Student: A glutamate stands out from an alanine-rich helix at this site. What protein is it in, and what binder faces it?

Tutor: The target is a DUF5615 domain-containing protein from an Alphaproteobacteria bacterium, and the binder is a nanobody. Every structure and change in binding here is computed, not measured.

Student: So we have these sequences, each numbered sequentially.

Target: MAHTGGGHLGLSLRDALLLDMNLPPSVANWLRSEGHDALHVRDLGLSGAPDSEIFARAAADGRIVVTFDLDFGEVAGLLRDAGAGAILLRLRLTTRRHLQERLRAVLSTAAAALEAGAIVVAEDARIRIRLAPSSGG

Starting nanobody: EVQLQESGGGLVQAGGSLRLSCAASGSLSGLVYMGWYRQAPGKQREVVAVIFNSGTIRYVDSVKGRFTISRDNAKNTVYLQMNSLKPEDTAVYYCNVLLLRGDYEMEWGKGTLVTVSS

Predicted starting complex, target first:
């Protein structure tokens, strides 16, 4: 199996992320210091771009979108076209430390689910893995 | 409901090998992936290896080339062959399954301890 294809050697698990405008660029810096491949929309010149363009760019680059500002239905709709996963932050406590700890928890426990195209909803005390509804199932 | 039972953990010298098994009971209809996470003392749980229903396999970089994940569909069992073990591989290893049945359902095993002594 190791010599017949990519099955045994596999591709690396990779937390490639794109943070939207509602997250500070310093959070992307912090994610990089933690070893994740994180960009902010400012890094790509997308500061004023509509969500559809941000999600399309993330899909083209193989990146998981991290967002505060969108509800589940909006994220699900955008992902249906793109096929990548997303992290939706629904935090009442928005201190930088809390945000960082919730993101770390998501990436530590849900990386495989994000790779599969799930929407991971991070709340203050729990993480929920949600299906992005397909157009027909 | 899917229930997961790990086995194969234990104490091994550095450089040694272990094979973990995880048997799933119940229906795996809607299977997205089966895989392994680990949690070392005082650390966050982390993904180790995943085999997707498509056959795609992914590993965390620190185990690539040393660990091999495989699946026996007839037995609903996933394996983790761990070679060239290092003390930093010491952790509780958890079997993990993701199913898509209307919504996502994630299940975890109870874990099996792997201790690698120098």
């Amino acid at each position: 199996m190791a010599h017949t294809g990519g099955g045994h050697l596999g591709l690396s698990l990779r937390d490639a992320l794109l943070l939207d405008m509602n997250l500070p660029p310093s959070v992307a810096n912090w994610l990089r210091s933690e070893g994740h491949d994180a960009l902010h929309v400012r890094d790509l010149g997308l500061s004023g771009a509509p969500d559809s363009e941000i999600f399309a760019r993330a899909a083209a680059d193989g990146r998981i979108v991290v967002t505060f500002d969108l509800d589940f239905g909006e994220v699900a709709g955008l992902l249906r076209d793109a096929g990548a996963g997303a992290i939706l932050l629904r935090l009442r406590l928005t201190t930088r430390r809390h945000l960082q700890e919730r993101l770390r928890a998501v990436l530590s426990t849900a990386a495989a689910a994000l790779e599969a195209g799930a929407i991971v909803v991070a709340e203050d005390a729990r993480i929920r893995i949600r299906l992005a509804p397909s157009s027909g199932g | 409901e899917v229930q997961l039972q790990e086995s194969g953990g234990g104490l091994v010298q550095a450089g040694g090998s272990l094979r973990l098994s995880c048997a799933a009971s119940g229906s795996l209809s809607g299977l997205v992936y089966m895989g392994w996470y680990r949690q070392a003392p005082g650390k966050q749980r982390e993904v180790v290896a995943v085999i997707f229903n498509s056959g795609t396999i992914r590993y965390v970089d620190s185990v690539k080339g040393r660990f091999t994940i495989s699946r026996d569909n007839a037995k609903n069992t996933v394996y983790l062959q761990m070679n060239s073990l290092k003390p930093e591989d010491t952790a509780v290893y958890y079997c993990n399954v993701l199913l898509l049945r209307g919504d996502y359902e994630m299940e975890w095993g109870k874990g099996t301890l792997v201790t690698v002594s120098s």

Would the mutation D103L, in the nanobody's CDR3, change binding?

Tutor: Yes, predicted binding weakens. D103 forms a salt bridge with the target's R130, which leucine cannot make, and the variant has no reliable pose. An acidic side chain may suit this spot better than a greasy one.

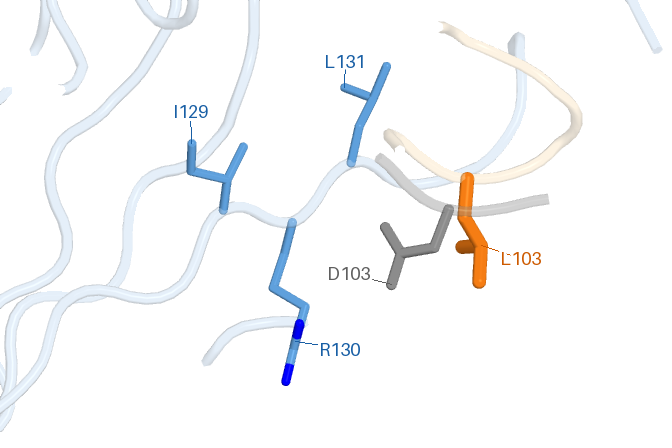
D103L near the target's I129, R130 and L131, with the old side chain gray, the new one orange and target residues blue. Only one of the repeated predictions is pictured each time, with dashes for its possible hydrogen bonds; some don't hold up in repeat predictions, and the text doesn't count them.

Student: Would Y104W, next door, raise or lower binding?

Tutor: Lower it, the prediction says. The binder's Y104 rests against the target's A118, I129, R130 and L131. Tryptophan leaves the pose uncertain, perhaps because its larger ring crowds that patch.

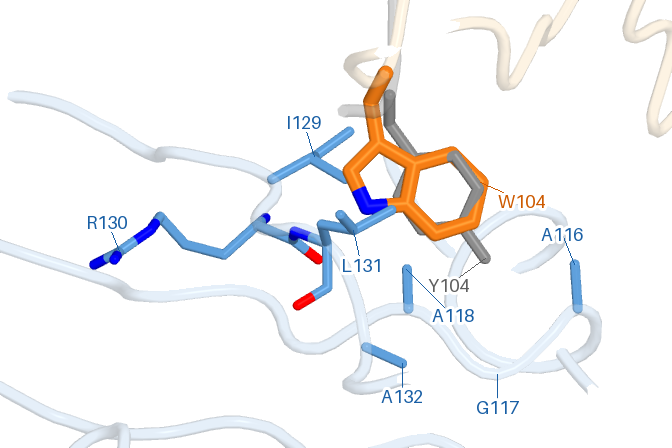
Y104W beside target residues A118 and I129 to L131.

Student: Is the combination Y33R, Y59Q and D103G worth pursuing?

Tutor: No, it is predicted to bind far worse. In the parent sequence, CDR1's Y33 covers the target's A112, while CDR2's Y59 touches L9 and G10 and pairs backbones with L11 and L13. Both rings and the D103 salt bridge go at once, and no dependable pose remains, so blame cannot be divided yet.

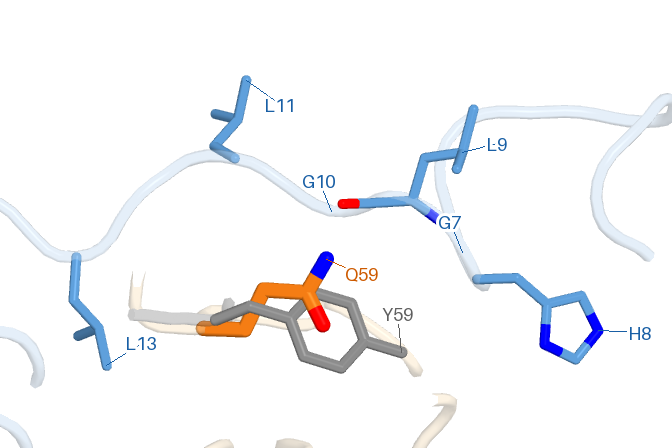
Y59Q near target L9, G10, L11 and L13, overlaid on the parent's pose.

Student: Is Y104R tolerated without loss of affinity?

Tutor: No, much predicted affinity is lost, along with any clear placement. Arginine would put a positive charge beside the target's R130 and over nonpolar I129 and L131, probably a poor match for both.

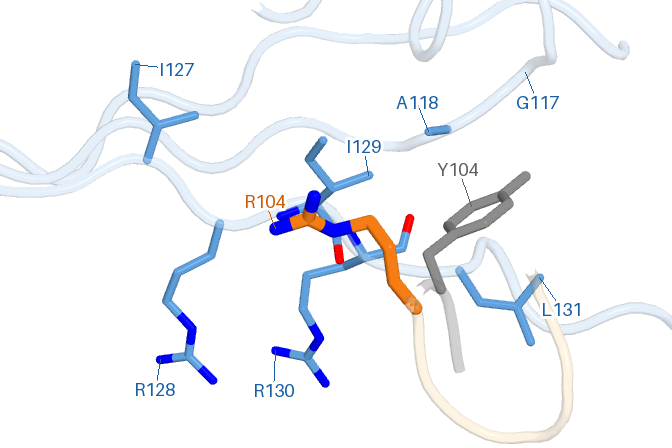
Y104R near target A118 and I129 to L131, overlaid on the parent's pose.

Student: What is the effect of Y59F with Y104R?

Tutor: Negative, and heavily so in the prediction, with the pose unresolved. Phenylalanine keeps the ring at binder position 59 and drops only the hydroxyl. Y104R does similar damage alone, so we learn little about Y59F.

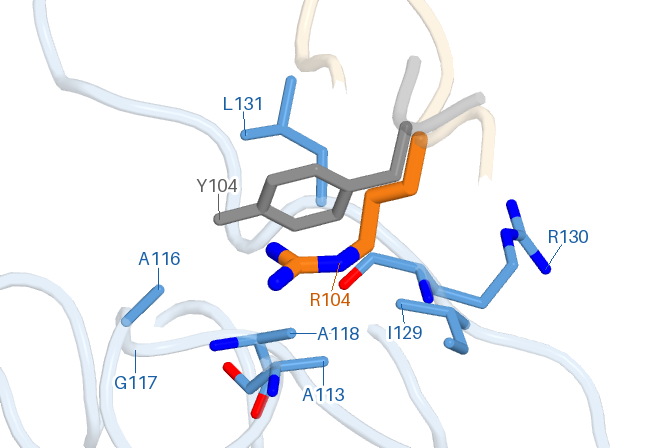
Y104R of the double mutant near target I129 to L131, overlaid on the parent's pose.

Student: Would Y33R alone change binding?

Tutor: Yes, modelled binding is much weaker and the placement unreliable. The target's A112 offers a methyl group for a ring to cover, but nothing to balance a charge. This mutation could account for the triple mutant's loss by itself.

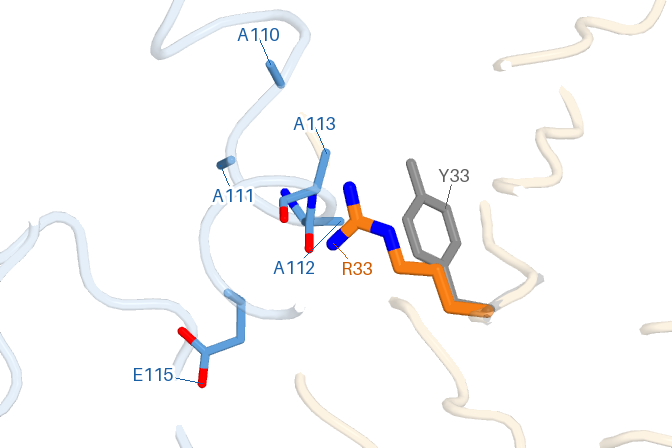
Y33R facing target A110 to A113, overlaid on the parent's pose.

Student: Would Y33P with R58K raise or lower binding?

Tutor: Lower it sharply, by prediction, with no trustworthy pose. CDR2's R58 lies against the target's L11, L13 and E115, forming a salt bridge with that glutamate. Lysine keeps the charge, whereas proline removes the ring over A112 and constrains the backbone, making it the likelier culprit.

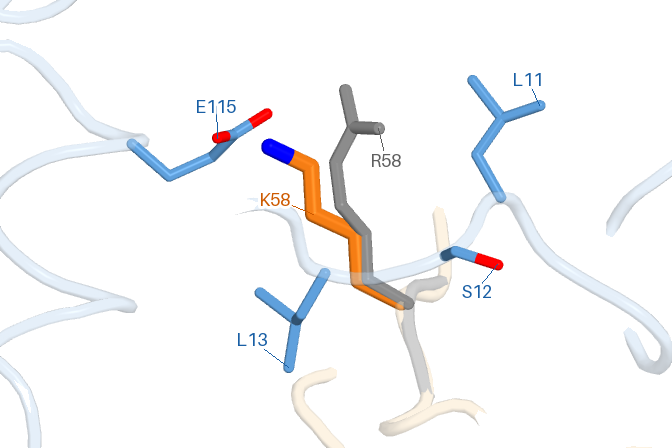
R58K near target L11, L13 and E115, overlaid on the parent's pose.

Student: Is S29V with T56I and L100E worth pursuing?

Tutor: No, it is expected to bind worse. The binder's S29 and T56 have no lasting target contact, while CDR3's L100 leans on the target's L131. The variant cannot be placed with confidence, and the contacts do not reveal which mutation matters.

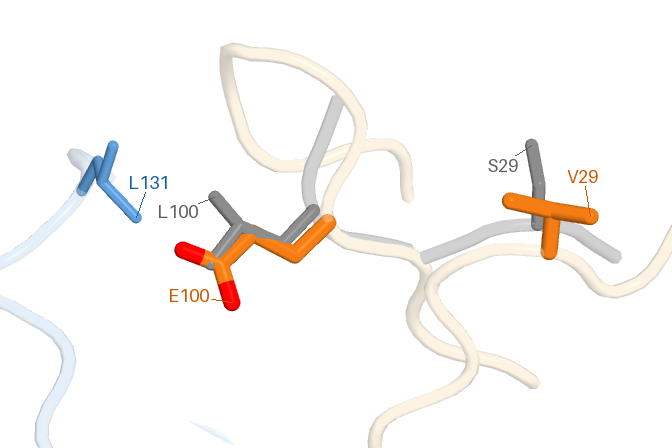
L100E and S29V, with the target's L131.

Student: Is G102L tolerated?

Tutor: Yes, with predicted affinity about unchanged. This CDR3 glycine only grazes the target's L131, and leucine finds no stable contact, so the added bulk apparently buys nothing. The parent sequence stays.

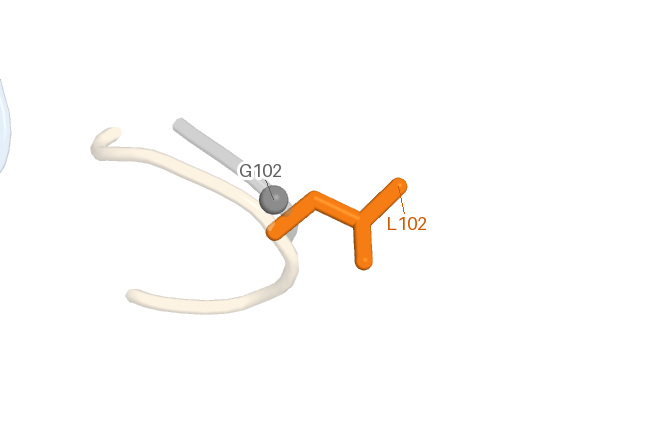
G102L, with no target residue close enough to draw.

Student: What is the effect of L98T with M106S?

Tutor: Strongly negative in the model, and the pose becomes doubtful. In CDR3, L98 sits against the target's A113 and M106 against I129. Both replacements are shorter and more polar, so they may leave that nonpolar surface uncovered.

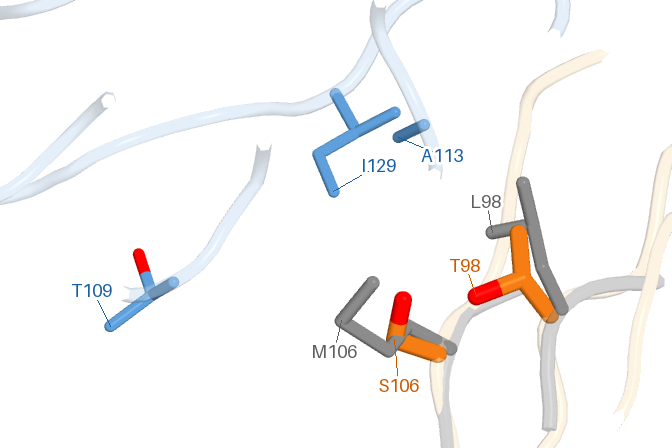
M106S and L98T near target T109, A113 and I129, overlaid on the parent's pose.

Student: Would R58K on its own change binding?

Tutor: Yes, predicted binding strengthens. Lysine keeps the salt bridge to the target's E115 and the contacts with L11 and L13, though it no longer presses against E115. Its slimmer tip may fit more easily. This points to Y33P as the earlier problem, and R58K joins the parent sequence.

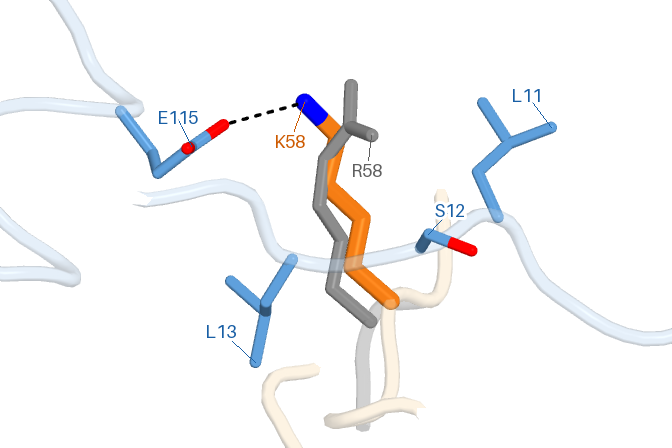
R58K beside target L11, L13 and E115.

Student: Would L98H with L100I raise or lower binding?

Tutor: Lower it greatly, the model suggests, with no settled pose. The binder's leucines touch the target's A113 and L131. Histidine adds polarity, and isoleucine branches closer to the backbone. Both sharp losses involving L98 make it more polar, which is suggestive, but neither isolates it.

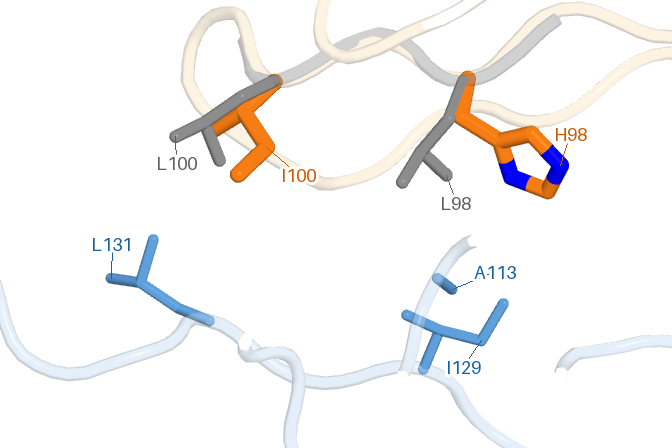
L98H and L100I near target A113, I129 and L131, overlaid on the parent's pose.

Student: Is D103E with M106Q worth pursuing?

Tutor: Yes, it is predicted to bind better, and both carry forward. In the current parent, D103 hydrogen-bonds to the target's L131 backbone; E103 stays acidic but holds no steady contact. Q106 keeps methionine's contact with I129 and adds a hydrogen bond to the target's T109 backbone, as the binder's Y37 loses its own bond there. Glutamine's combination of reach and a polar tip may help, though neither mutation is tested alone.

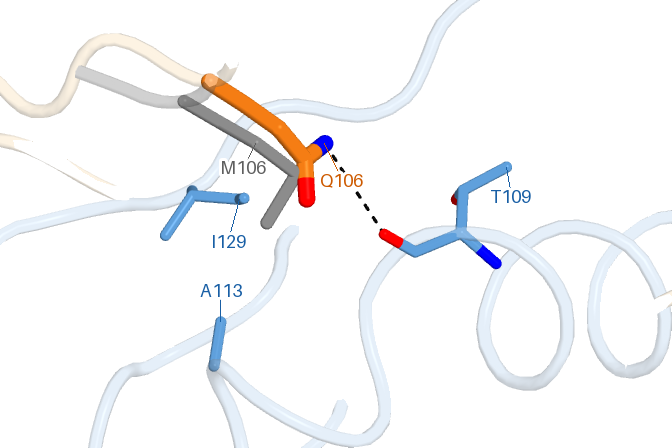
M106Q beside target T109, A113 and I129.

Student: Are N53D, L100E and Y104V tolerated together?

Tutor: Yes, and predicted affinity improves greatly, so all enter the parent sequence. CDR2 position 53 has no steady contact before or after. E100 rests on the target's L131, as leucine did. V104 keeps I129 and L131 but gives up A118 and R130, while the binder's L98 gains contact with I129 and its I57 with G10. A compact valine may let CDR3 settle better, consistent with the losses from tryptophan and arginine. Still, credit belongs to the set, and L100E also appears in an earlier, weaker variant.

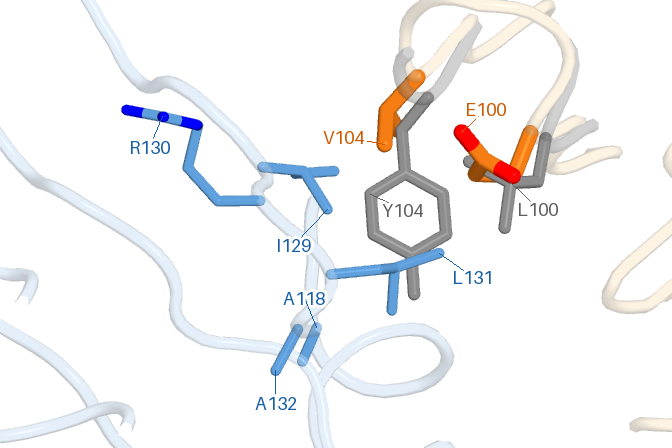
Y104V and L100E beside target A118 and I129 to L131.

Student: What is the effect of Y33S with F52V?

Tutor: Negative, with a large predicted loss. The binder's Y33 covers the target's A112 and A113, whereas serine only brushes A112 and A116. CDR2's F52 lies on E115 and A116, but valine reaches only A116. Elsewhere, the binder's V50 loses L13, and new contacts from its V47 to A112 and K58 to E115 do not compensate. The helix's small alanines probably need broad rings over them.

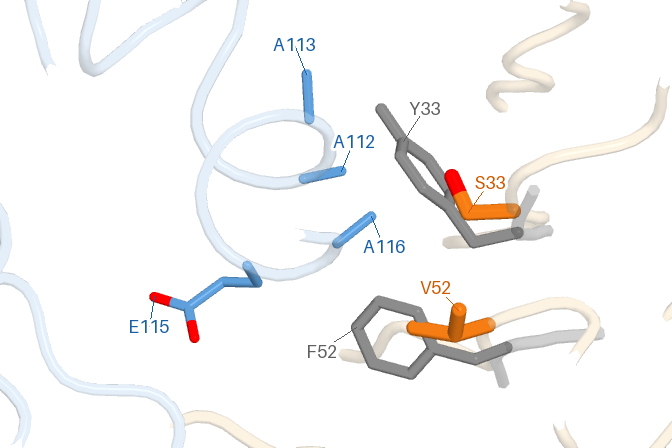
F52V and Y33S facing target A112, A113, E115 and A116.

Student: Which design is best overall?

Tutor: The one carrying N53D, R58K, L100E, D103E, Y104V and M106Q. It is predicted to bind far better than the start, with a confidently modelled interface.

Final nanobody: EVQLQESGGGLVQAGGSLRLSCAASGSLSGLVYMGWYRQAPGKQREVVAVIFDSGTIKYVDSVKGRFTISRDNAKNTVYLQMNSLKPEDTAVYYCNVLLERGEVEQEWGKGTLVTVSS

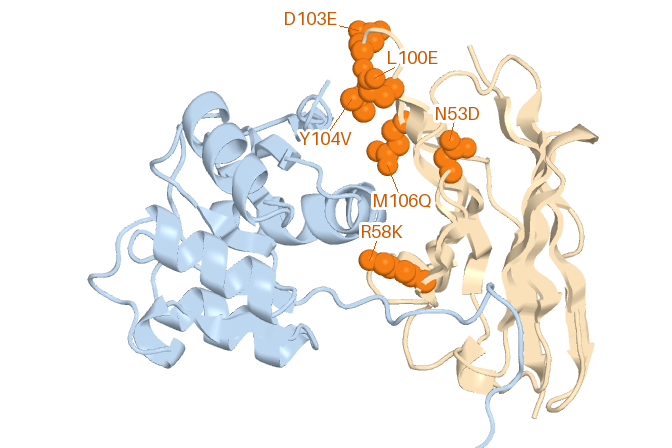
The final complex, with the target pale blue, the binder pale orange and side chains that differ from the start as orange spheres.

Student: What does this target want from a binder?

Tutor: The predictions favor aromatic cover for its alanine-rich helix, from the binder's Y33 and F52, with framework Y37 alongside. They favor lysine at binder position 58, pairing with the target's E115, while binder residues 57 and 59 bond backbone to backbone with the loop at L11 and L13.

Around the target's A113, I129 and L131, they favor keeping the binder's L98, with a compact nonpolar residue at 104 and a glutamine at 106 that reaches the T109 backbone. The best design also has acids at 100 and 103, although support for these CDR3 replacements comes only from combinations.

They argue against arginine at binder positions 33 or 104, tryptophan at 104 and leucine at 103, and against shrinking the rings at 33 and 52 together.